# Fitting a minibinder to a fimbrial-type adhesion domain

How can a small protein hold on to a surface where charged side chains, nonpolar groups and exposed backbone lie side by side? Every polar group it covers gives up water and needs something in return. That was the problem posed by the strands and loops of our target, a fimbrial-type adhesion domain-containing protein from Chromobacterium.

The target sequence was: MKFKAMVLALSLAAPLAQAADGTLNVFGELVLSACGLDPNSQSLEVGMGLVSSQMFRKIGDRSRPVAFDIRLTECSIDTMTTVAVRFNGEADRDNGELMAINGSAAGVGIRLMGPGGGDIVLGQYSPLVGLTNGSNTLRFNAMYESTRAPVPQGQEGGIKPGSANGLAQFDLRYM

The starting minibinder, 75 residues long, was: QRNRGIRYELALTPLYPTGDYNYYQLEAFRVEPDGTRTEIVDQLPTQGKGLVRLPKTEDPEAYLARMRAFAEAAQ

A model of the two together, with the target as the first chain:
């Protein structure tokens, strides 16, 4: 009775575990549009600064404007020659044109003014803006606008100082 | 040589006045002889991004004349 011992040849090129030094994530989307959107315009922050609540003496008073831009890149006007912008978000309870504020302040909303100086109604497309080939800058202004009359100190229901933040998304329509 | 068809296009668009001031959005372009327009508003002295604050007593056309002169001198 004979059994031959089998020699197991251990030739294993085990894959080496690789430690990476870092991660690169690339994000984006291809869309049908006349322009690209400058990455710096994809998430805009507009600092309103300190605004005295006492400047609001009647409904509809506005704080000083603060400018912000939406920058369009590499525009081609072969088929689509105009753009409109819509800001979407929570509207002020007392004036549906205004962006609602979040925070401890009360009695104001956020007014947007578009290219050409006209008021923008939240949720509605702006007037059309003509495009040129290459870069285009859409310039806007933000301000607080009172939605309540002031009341004597200590009474309820007037304009209250505090944090007054707004959040909206925007979308572009090319035509 | 510096005036070989280069021109500057400046305009003020009125915004809502508040306090003792009128506010405007400035648009400013350097226009090359071939019609190429380059926005230059960020090179001009404004409240930032072309926001202009003028006392209600100041003529906006006088302001534009000063800004045109500024643009021409800087170029």
């Amino acid at each position: 009775m004979k059994f031959k011992a089998m020699v197991l040849a251990l030739s294993l090129a085990a894959p080496l575990a690789q430690a990476a030094d870092g991660t690169l994530n690339v994000f984006g989307e291809l869309v049908l549009s006349a322009c690209g959107l400058d990455p710096n315009s994809q998430s805009l922050e507009v600092g309103m600064g300190l605004v005295s609540s006492q400047m609001f003496r009647k409904i509809g008073d506005r704080s000083r404007p603060v400018a912000f831009d939406i920058r369009l890149t590499e525009c081609s006007i072969d088929t689509m020659t105009t753009v409109a912008v819509r800001f979407n978000g929570e509207a002020d309870r007392d004036n549906g044109e205004l962006m609602a504020i979040n925070g401890s302040a009360a009695g104001v909303g956020i007014r947007l003014m578009g290219p050409g100086g006209g008021d923008i109604v939240l949720g509605q497309y702006s007037p059309l803006v003509g495009l040129t080939n290459g870069s285009n800058t859409l310039r806007f202004n933000a301000m607080y606008e009172s939605t309540r009359a002031p009341v004597p100190q200590g009474q309820e229901g007037g304009i209250k100082p505090g944090s007054a933040n707004g959040l909206a998304q925007f979308d572009l329509r090319y035509m | 040589q510096r005036n070989r068809g280069i021109r500057y296009e400046l305009a003020l668009t009125p915004l809502y006045p508040t306090g003792d001031y009128n506010y405007y959005q400035l648009e400013a372009f350097r226009v090359e002889p071939d019609g190429t327009r380059t926005e230059i508003v960020d090179q001009l002295p404004t409240q930032g991004k072309g926001l202009v604050r003028l006392p209600k007593t100041e003529d906006p056309e006088a302001y534009l004349a000063r800004m045109r002169a500024f643009a021409e001198a800087a170029q």

Each mutant was built on the best design up to that point, which I'll call the parent sequence, and compared with it. All the structures and effects I'll describe were computed, and none was confirmed by experiment.

## The binder's third and fourth strands

Let's begin with p.Glu39Asp, in the binder's third strand. Predicted binding was enhanced by it. The starting design could not be placed reliably on the target, whereas this mutant settled into a position where its Asp39 formed a salt bridge with target Arg139. Aspartate has the same charge as glutamate and is one methylene shorter, so I would infer that the placement of the carboxylate mattered. This mutant became the parent sequence.

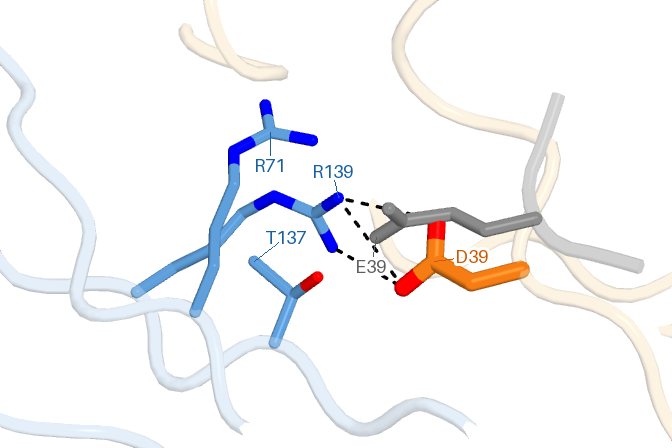
The p.Glu39Asp replacement is shown with the old side chain in gray, the new one in orange, and target Arg71, Thr137 and Arg139 in blue. Throughout, dashed lines are the polar contacts of just the one model drawn; the text goes by what most predictions agree on, which may be fewer bonds.

If I had to sum up the prediction for p.Arg53Glu in a word, it'd be better. Neither side chain at this fourth-strand position kept a lasting contact with the target. Elsewhere, binder Leu15 moved from target Pro65 to Gly117. Binder Gln25 traded its packing on target Arg139 and its hydrogen bond to Asn141 for hydrogen bonds to the backbone of target Gly116 and Arg139. The charge reversal may have suited an arginine-rich site from a distance, though no direct contact explained it. The replacement was carried forward.

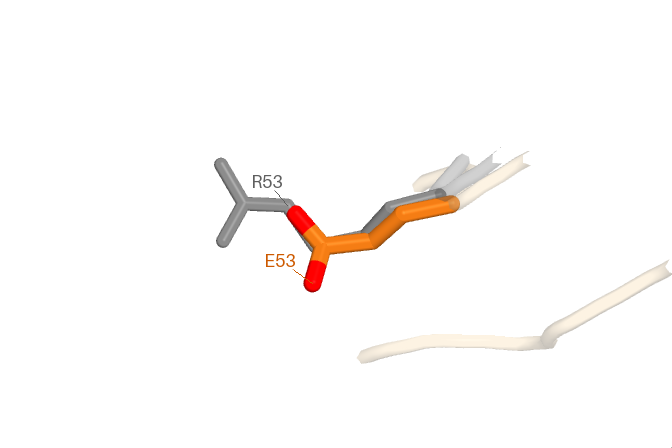
The p.Arg53Glu replacement is shown, with no target residue near enough to be drawn.

## The binder's loops and second strand

Against the parent sequence, p.Thr18Val/p.Pro55Arg likely won on predicted binding. In a binder loop, Thr18 had hydrogen-bonded to the backbone of target Arg62 and rested against Ser63 and Arg64. Valine, similar in shape but without a hydroxyl, kept the packing and gave up the bond. Binder position 55, in the fourth strand, had no persistent target contact before or after. The contacts did not account for the gain, and this mutant alone could not divide the credit. Both replacements were kept.

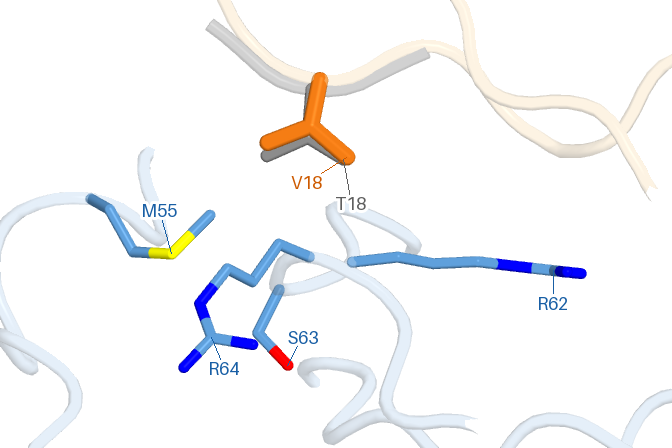
The p.Thr18Val replacement is shown near target Met55, Arg62, Ser63 and Arg64.

According to the prediction, the p.Val41Trp mutant bound the target worse than the parent sequence. Binder Val41, in a loop, had leaned on target Arg139, and the much larger indole reached target Thr137 as well. Arg139 gained a salt bridge with binder Glu27 and a hydrogen bond to the backbone of binder Leu26, but lost its bridge to binder Asp39. Binder Gln25 also lost its hydrogen bonds to the target backbone. The added bulk seems to have forced a poorer polar arrangement, and valine stayed.

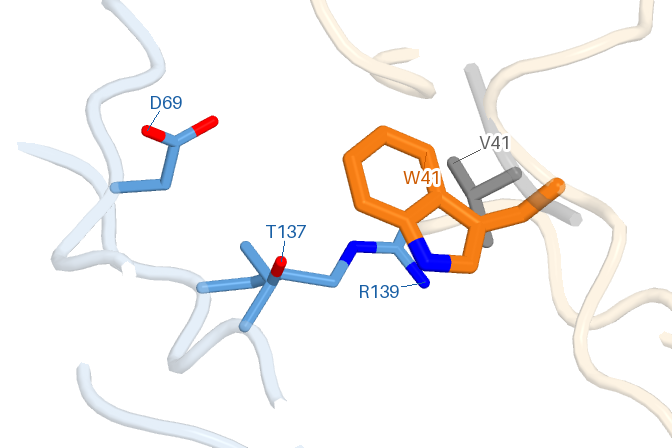
The p.Val41Trp replacement is shown beside target Asp69, Thr137 and Arg139.

Next came p.Tyr23Met, in the binder's second strand. Modelled binding was diminished by it. The tyrosine had lain against target Arg64 and Pro65, while methionine reached only the proline. Binder Tyr16 picked up contacts with target Ser63, Pro65 and Met113, but binder Leu15, Val18 and Gln25 each gave up some of their hold. A flat ring can cover an arginine and a proline together, which a slender, flexible chain probably could not do. Tyrosine was retained.

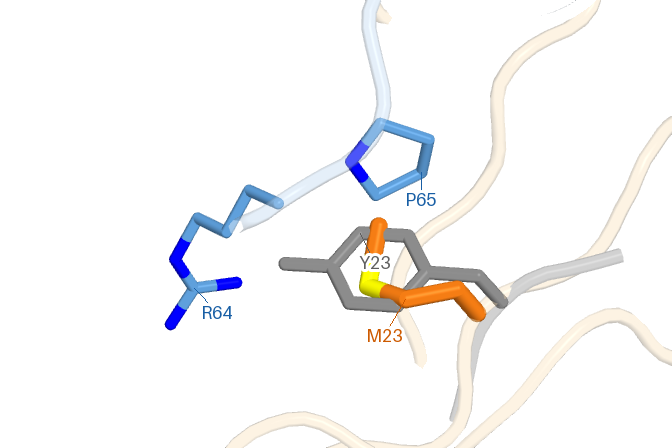
The p.Tyr23Met replacement is shown with target Arg64 and Pro65.

My short summary of p.Leu15Ser would be that its computed binding was far worse. From its binder loop, leucine had nestled against target Met113 and Gly117, whereas serine only grazed Met113. A methionine beside a glycine offers a surface that a sizeable nonpolar side chain can approach closely and shield from water. Serine was presumably too short and too polar for that job, and the parent sequence stood.

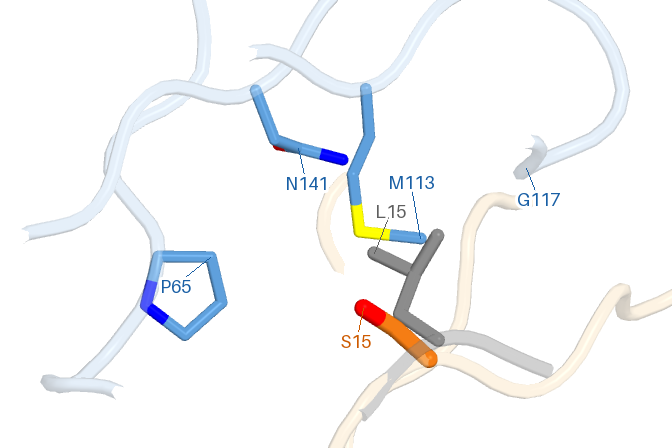
The p.Leu15Ser replacement is shown among target Pro65, Met113, Gly117 and Asn141.

Compared with the parent sequence, p.Lys49Asp likely lost on modelled binding. This binder loop lysine had stretched along target Ala67, Phe68 and Asp69 and formed a salt bridge with Asp69, although it also sat near the positive charge of target Arg71. Aspartate kept only the contact with Ala67. Binder Asp42 no longer lay close to the like charge of target Asp69, but that relief apparently did not repay the lost bridge and packing. Lysine stayed.

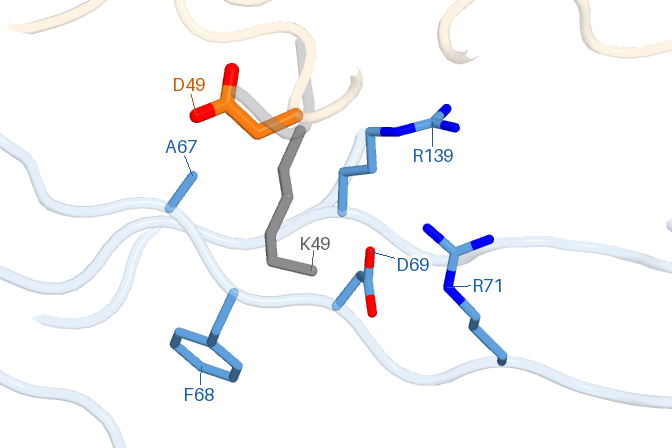
The p.Lys49Asp replacement is shown with target Ala67, Phe68, Asp69, Arg71 and Arg139.

The prediction had p.Leu15Ala/p.Tyr23Glu binding far worse than the parent sequence. Binder Leu15 had covered target Met113 and Gly117, and binder Tyr23 had covered target Arg64 and Pro65. The mutant had no dependable placement, so I have no new contacts to describe. Removing nonpolar surface from both patches was a plausible cause, but the share of each replacement could not be separated. Neither was kept.

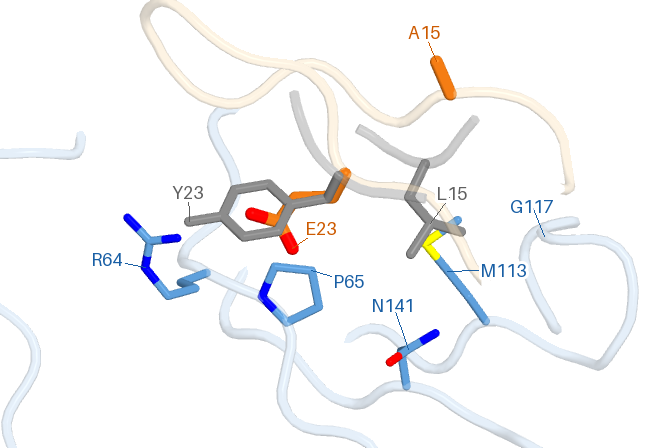
The p.Leu15Ala/p.Tyr23Glu replacements are shown with target Arg64, Pro65, Met113, Gly117 and Asn141.

Now consider p.Tyr23Gln. Predicted binding was greatly diminished by it. With the ring that had rested on target Arg64 and Pro65 gone, no convincing complex emerged. Glutamine can make hydrogen bonds, but offers little nonpolar surface. Since methionine had kept the proline contact and cost less, I would infer that this position needed nonpolar packing, ideally from a broad ring. The parent sequence was unchanged.

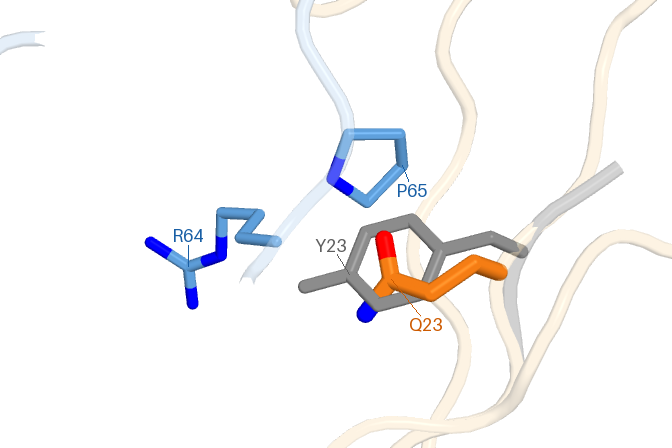
The p.Tyr23Gln replacement is shown beside target Arg64 and Pro65.

## Along the target's strands

Put briefly, the computed verdict on p.Val41Ser was far worse. Valine had pressed against target Arg139, and serine scarcely reached it. An arginine has a hydrocarbon stem below its charged tip, and a small branched side chain can support that stem. Taken with the tryptophan result, this suggested that binder position 41 called for something both nonpolar and compact. Valine again remained.

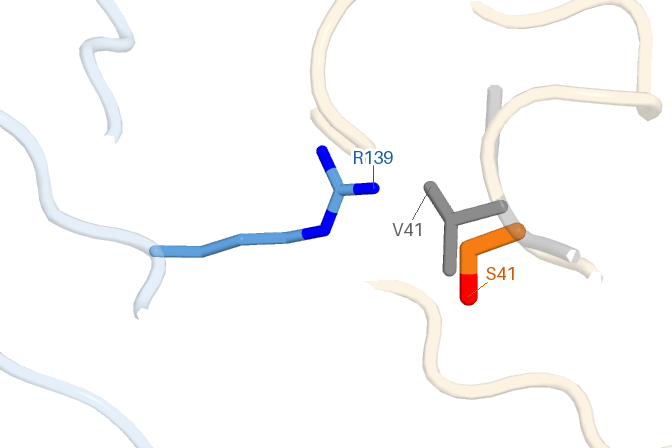
The p.Val41Ser replacement is shown next to target Arg139.

Set against the parent sequence, p.Arg37Thr/p.Leu51Tyr likely lost on predicted binding, and by a wide margin. Binder Arg37, in the third strand, had only brushed target Thr132, while binder Leu51, in the fourth, had sat against target Pro65. The mutant's position on the target was left unresolved. A bulkier tyrosine might have crowded the proline, but neither replacement was tried alone, so that remained a guess. Both were dropped.

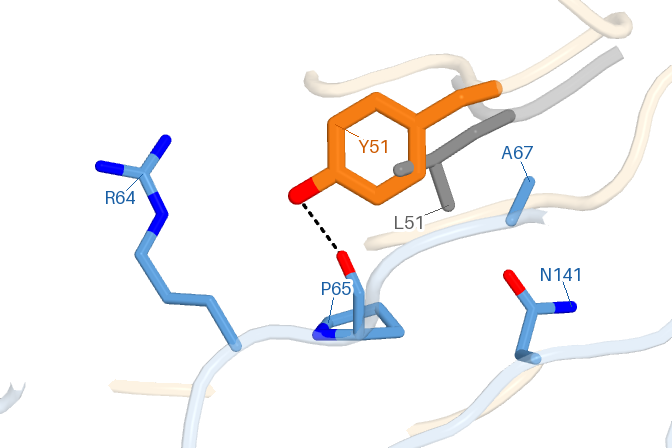
The p.Leu51Tyr replacement is shown with target Arg64, Pro65, Ala67 and Asn141.

According to the calculation, p.Val18Thr/p.Lys49Asp bound far worse than the parent sequence. Binder Val18 had touched target Ser63 and Arg64, and binder Lys49 had bridged to target Asp69, but this mutant gave no trustworthy arrangement. On its own, p.Lys49Asp had cost less and still yielded a defined complex. The comparison suggested that valine served better than threonine at binder position 18, at least once the lysine was gone. The pair was set aside.

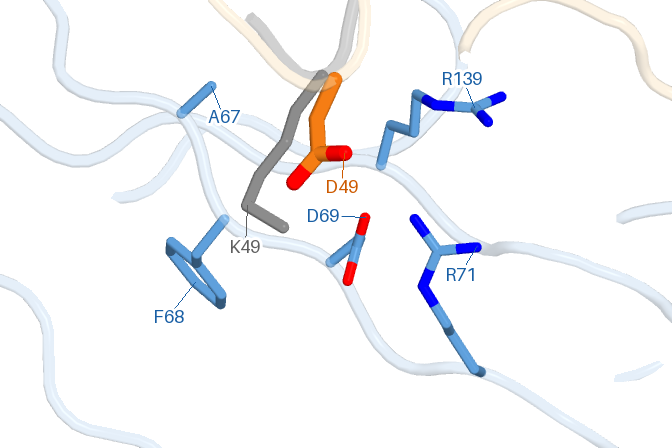
The p.Lys49Asp replacement is shown with the mutant laid onto the earlier design's pose, beside target Ala67, Phe68, Asp69, Arg71 and Arg139.

That brings us to p.Asp42Asn/p.Gly48Ser, both at binder loop positions. Expected binding was reduced by the pair. Binder Asp42 had formed salt bridges with target Arg71 and Arg139, despite lying near target Asp69, and neutral asparagine hardly met either arginine. Binder position 48 only skimmed target Ala67, whether as glycine or serine. The lost charge was the more visible explanation, although replacing a glycine can also strain a loop. Neither replacement went forward.

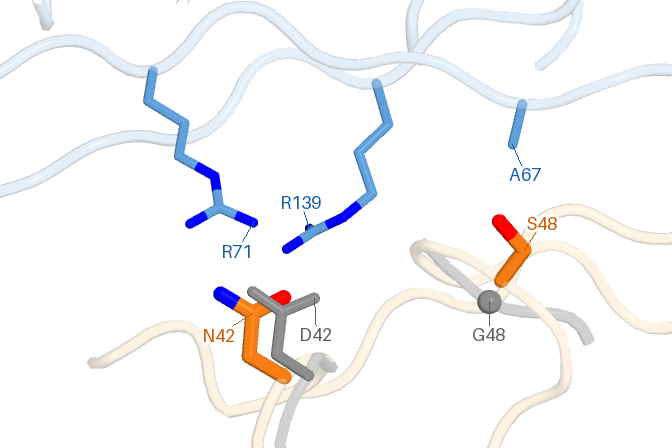
The p.Asp42Asn/p.Gly48Ser replacements are shown with target Ala67, Arg71 and Arg139.

If I had to sum up the prediction for p.Asp39Asn, it'd be much worse. Asparagine is nearly the size of aspartate but uncharged, and the salt bridge to target Arg139 dwindled to a glancing contact. Binder Gln25 also let go of the backbone of target Gly116 and Arg139, instead packing on Arg139 and hydrogen-bonding to target Asn141. Recalling the starting glutamate, I would infer that this position needed both a negative charge and a short reach. Aspartate stayed.

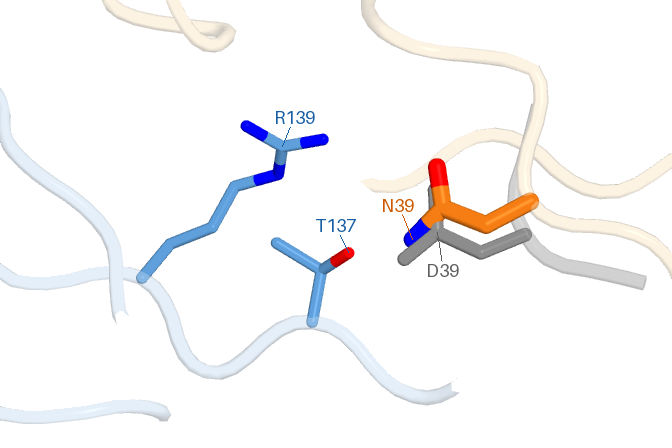
The p.Asp39Asn replacement is shown near target Thr137 and Arg139.

## Across the target's loops and strands

Against the parent sequence, p.Tyr23Phe/p.Asp39Ala likely lost heavily on computed binding. Binder Tyr23 had lain on target Arg64 and Pro65, and binder Asp39 had paired with target Arg139. The mutant could not be positioned with any assurance. Given the asparagine result, losing the carboxylate may have been enough, so this told us little about whether the tyrosine's hydroxyl was dispensable. The parent sequence held.

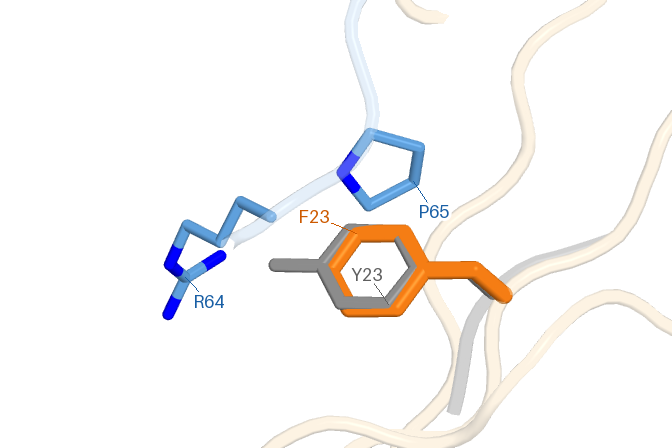
The p.Tyr23Phe replacement is shown with target Arg64 and Pro65.

As modelled, the p.Tyr16Ser/p.Lys49Asn mutant bound less well than the parent sequence. Serine at binder loop position 16 still touched target Arg62, as tyrosine had. Binder Asn49 kept target Ala67 but lost Phe68 and Asp69, including the salt bridge. Elsewhere, binder Leu15 gained target Pro65, and binder Asp42 was no longer close to target Asp69. The resemblance to p.Lys49Asp pointed toward the missing lysine, though a cost from the serine could not be excluded. Neither replacement was retained.

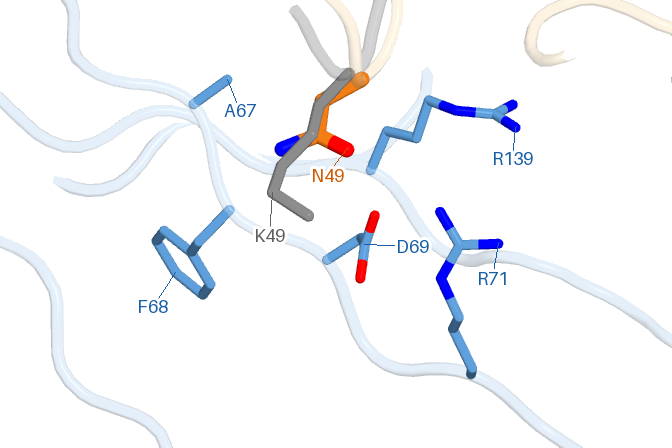
The p.Lys49Asn replacement is shown with target Ala67, Phe68, Asp69, Arg71 and Arg139.

Now take p.Thr13His, in the binder's first strand. Predicted binding was enhanced by it. Histidine rested on target Gly116, as threonine had. Around it, binder Leu15 added packing with target Pro65 and Asn141, and binder Gln25 with target Arg139, while binder Lys49 lost its packing on target Asp69 but kept the salt bridge. The flat imidazole may have lain better against the glycine's exposed backbone and helped its neighbours settle. This replacement was carried forward.

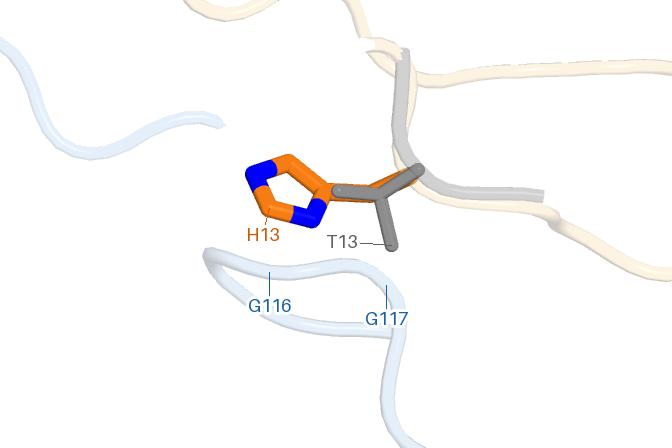
The p.Thr13His replacement is shown beside target Gly116 and Gly117.

## The whole interface

The best design overall carried p.Thr13His/p.Thr18Val/p.Glu39Asp/p.Arg53Glu/p.Pro55Arg. Its predicted binding was far better than that of the starting design, and its interface was modelled with confidence.

Its sequence was: QRNRGIRYELALHPLYPVGDYNYYQLEAFRVEPDGTRTDIVDQLPTQGKGLVELRKTEDPEAYLARMRAFAEAAQ

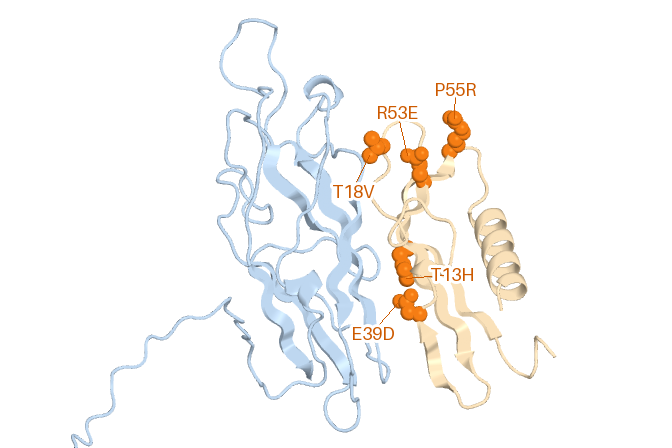
The whole final complex is shown with the target in pale blue, the binder in pale orange, and the side chains that differ from the start as orange spheres.

So what did this target want from a binder? Around target Arg139, the predictions favored a short acid at binder position 39 and a compact nonpolar side chain at 41. They probably also favored an acid at binder position 42, bridging target Arg71 and Arg139. Binder Gln25 was never varied, but in the best design it hydrogen-bonded to the backbone of target Gly114, Gly116 and Arg139. Opposite target Asp69, the preference was for a long, positive lysine at binder position 49.

Over the target's loops, the predictions favored nonpolar cover, with binder Leu15 on target Pro65, Met113 and Gly117, and binder Tyr23 on target Arg64 and Pro65, where it also hydrogen-bonded to the arginine. They preferred histidine to threonine at binder position 13 and, less certainly, valine to threonine at 18. Away from the contacts, they favored glutamate over arginine at binder position 53.

On the binder, the predictions argued against neutralizing or lengthening Asp39, making Val41 bulky or polar, shrinking Leu15, removing the ring of Tyr23, and reversing the charge of Lys49.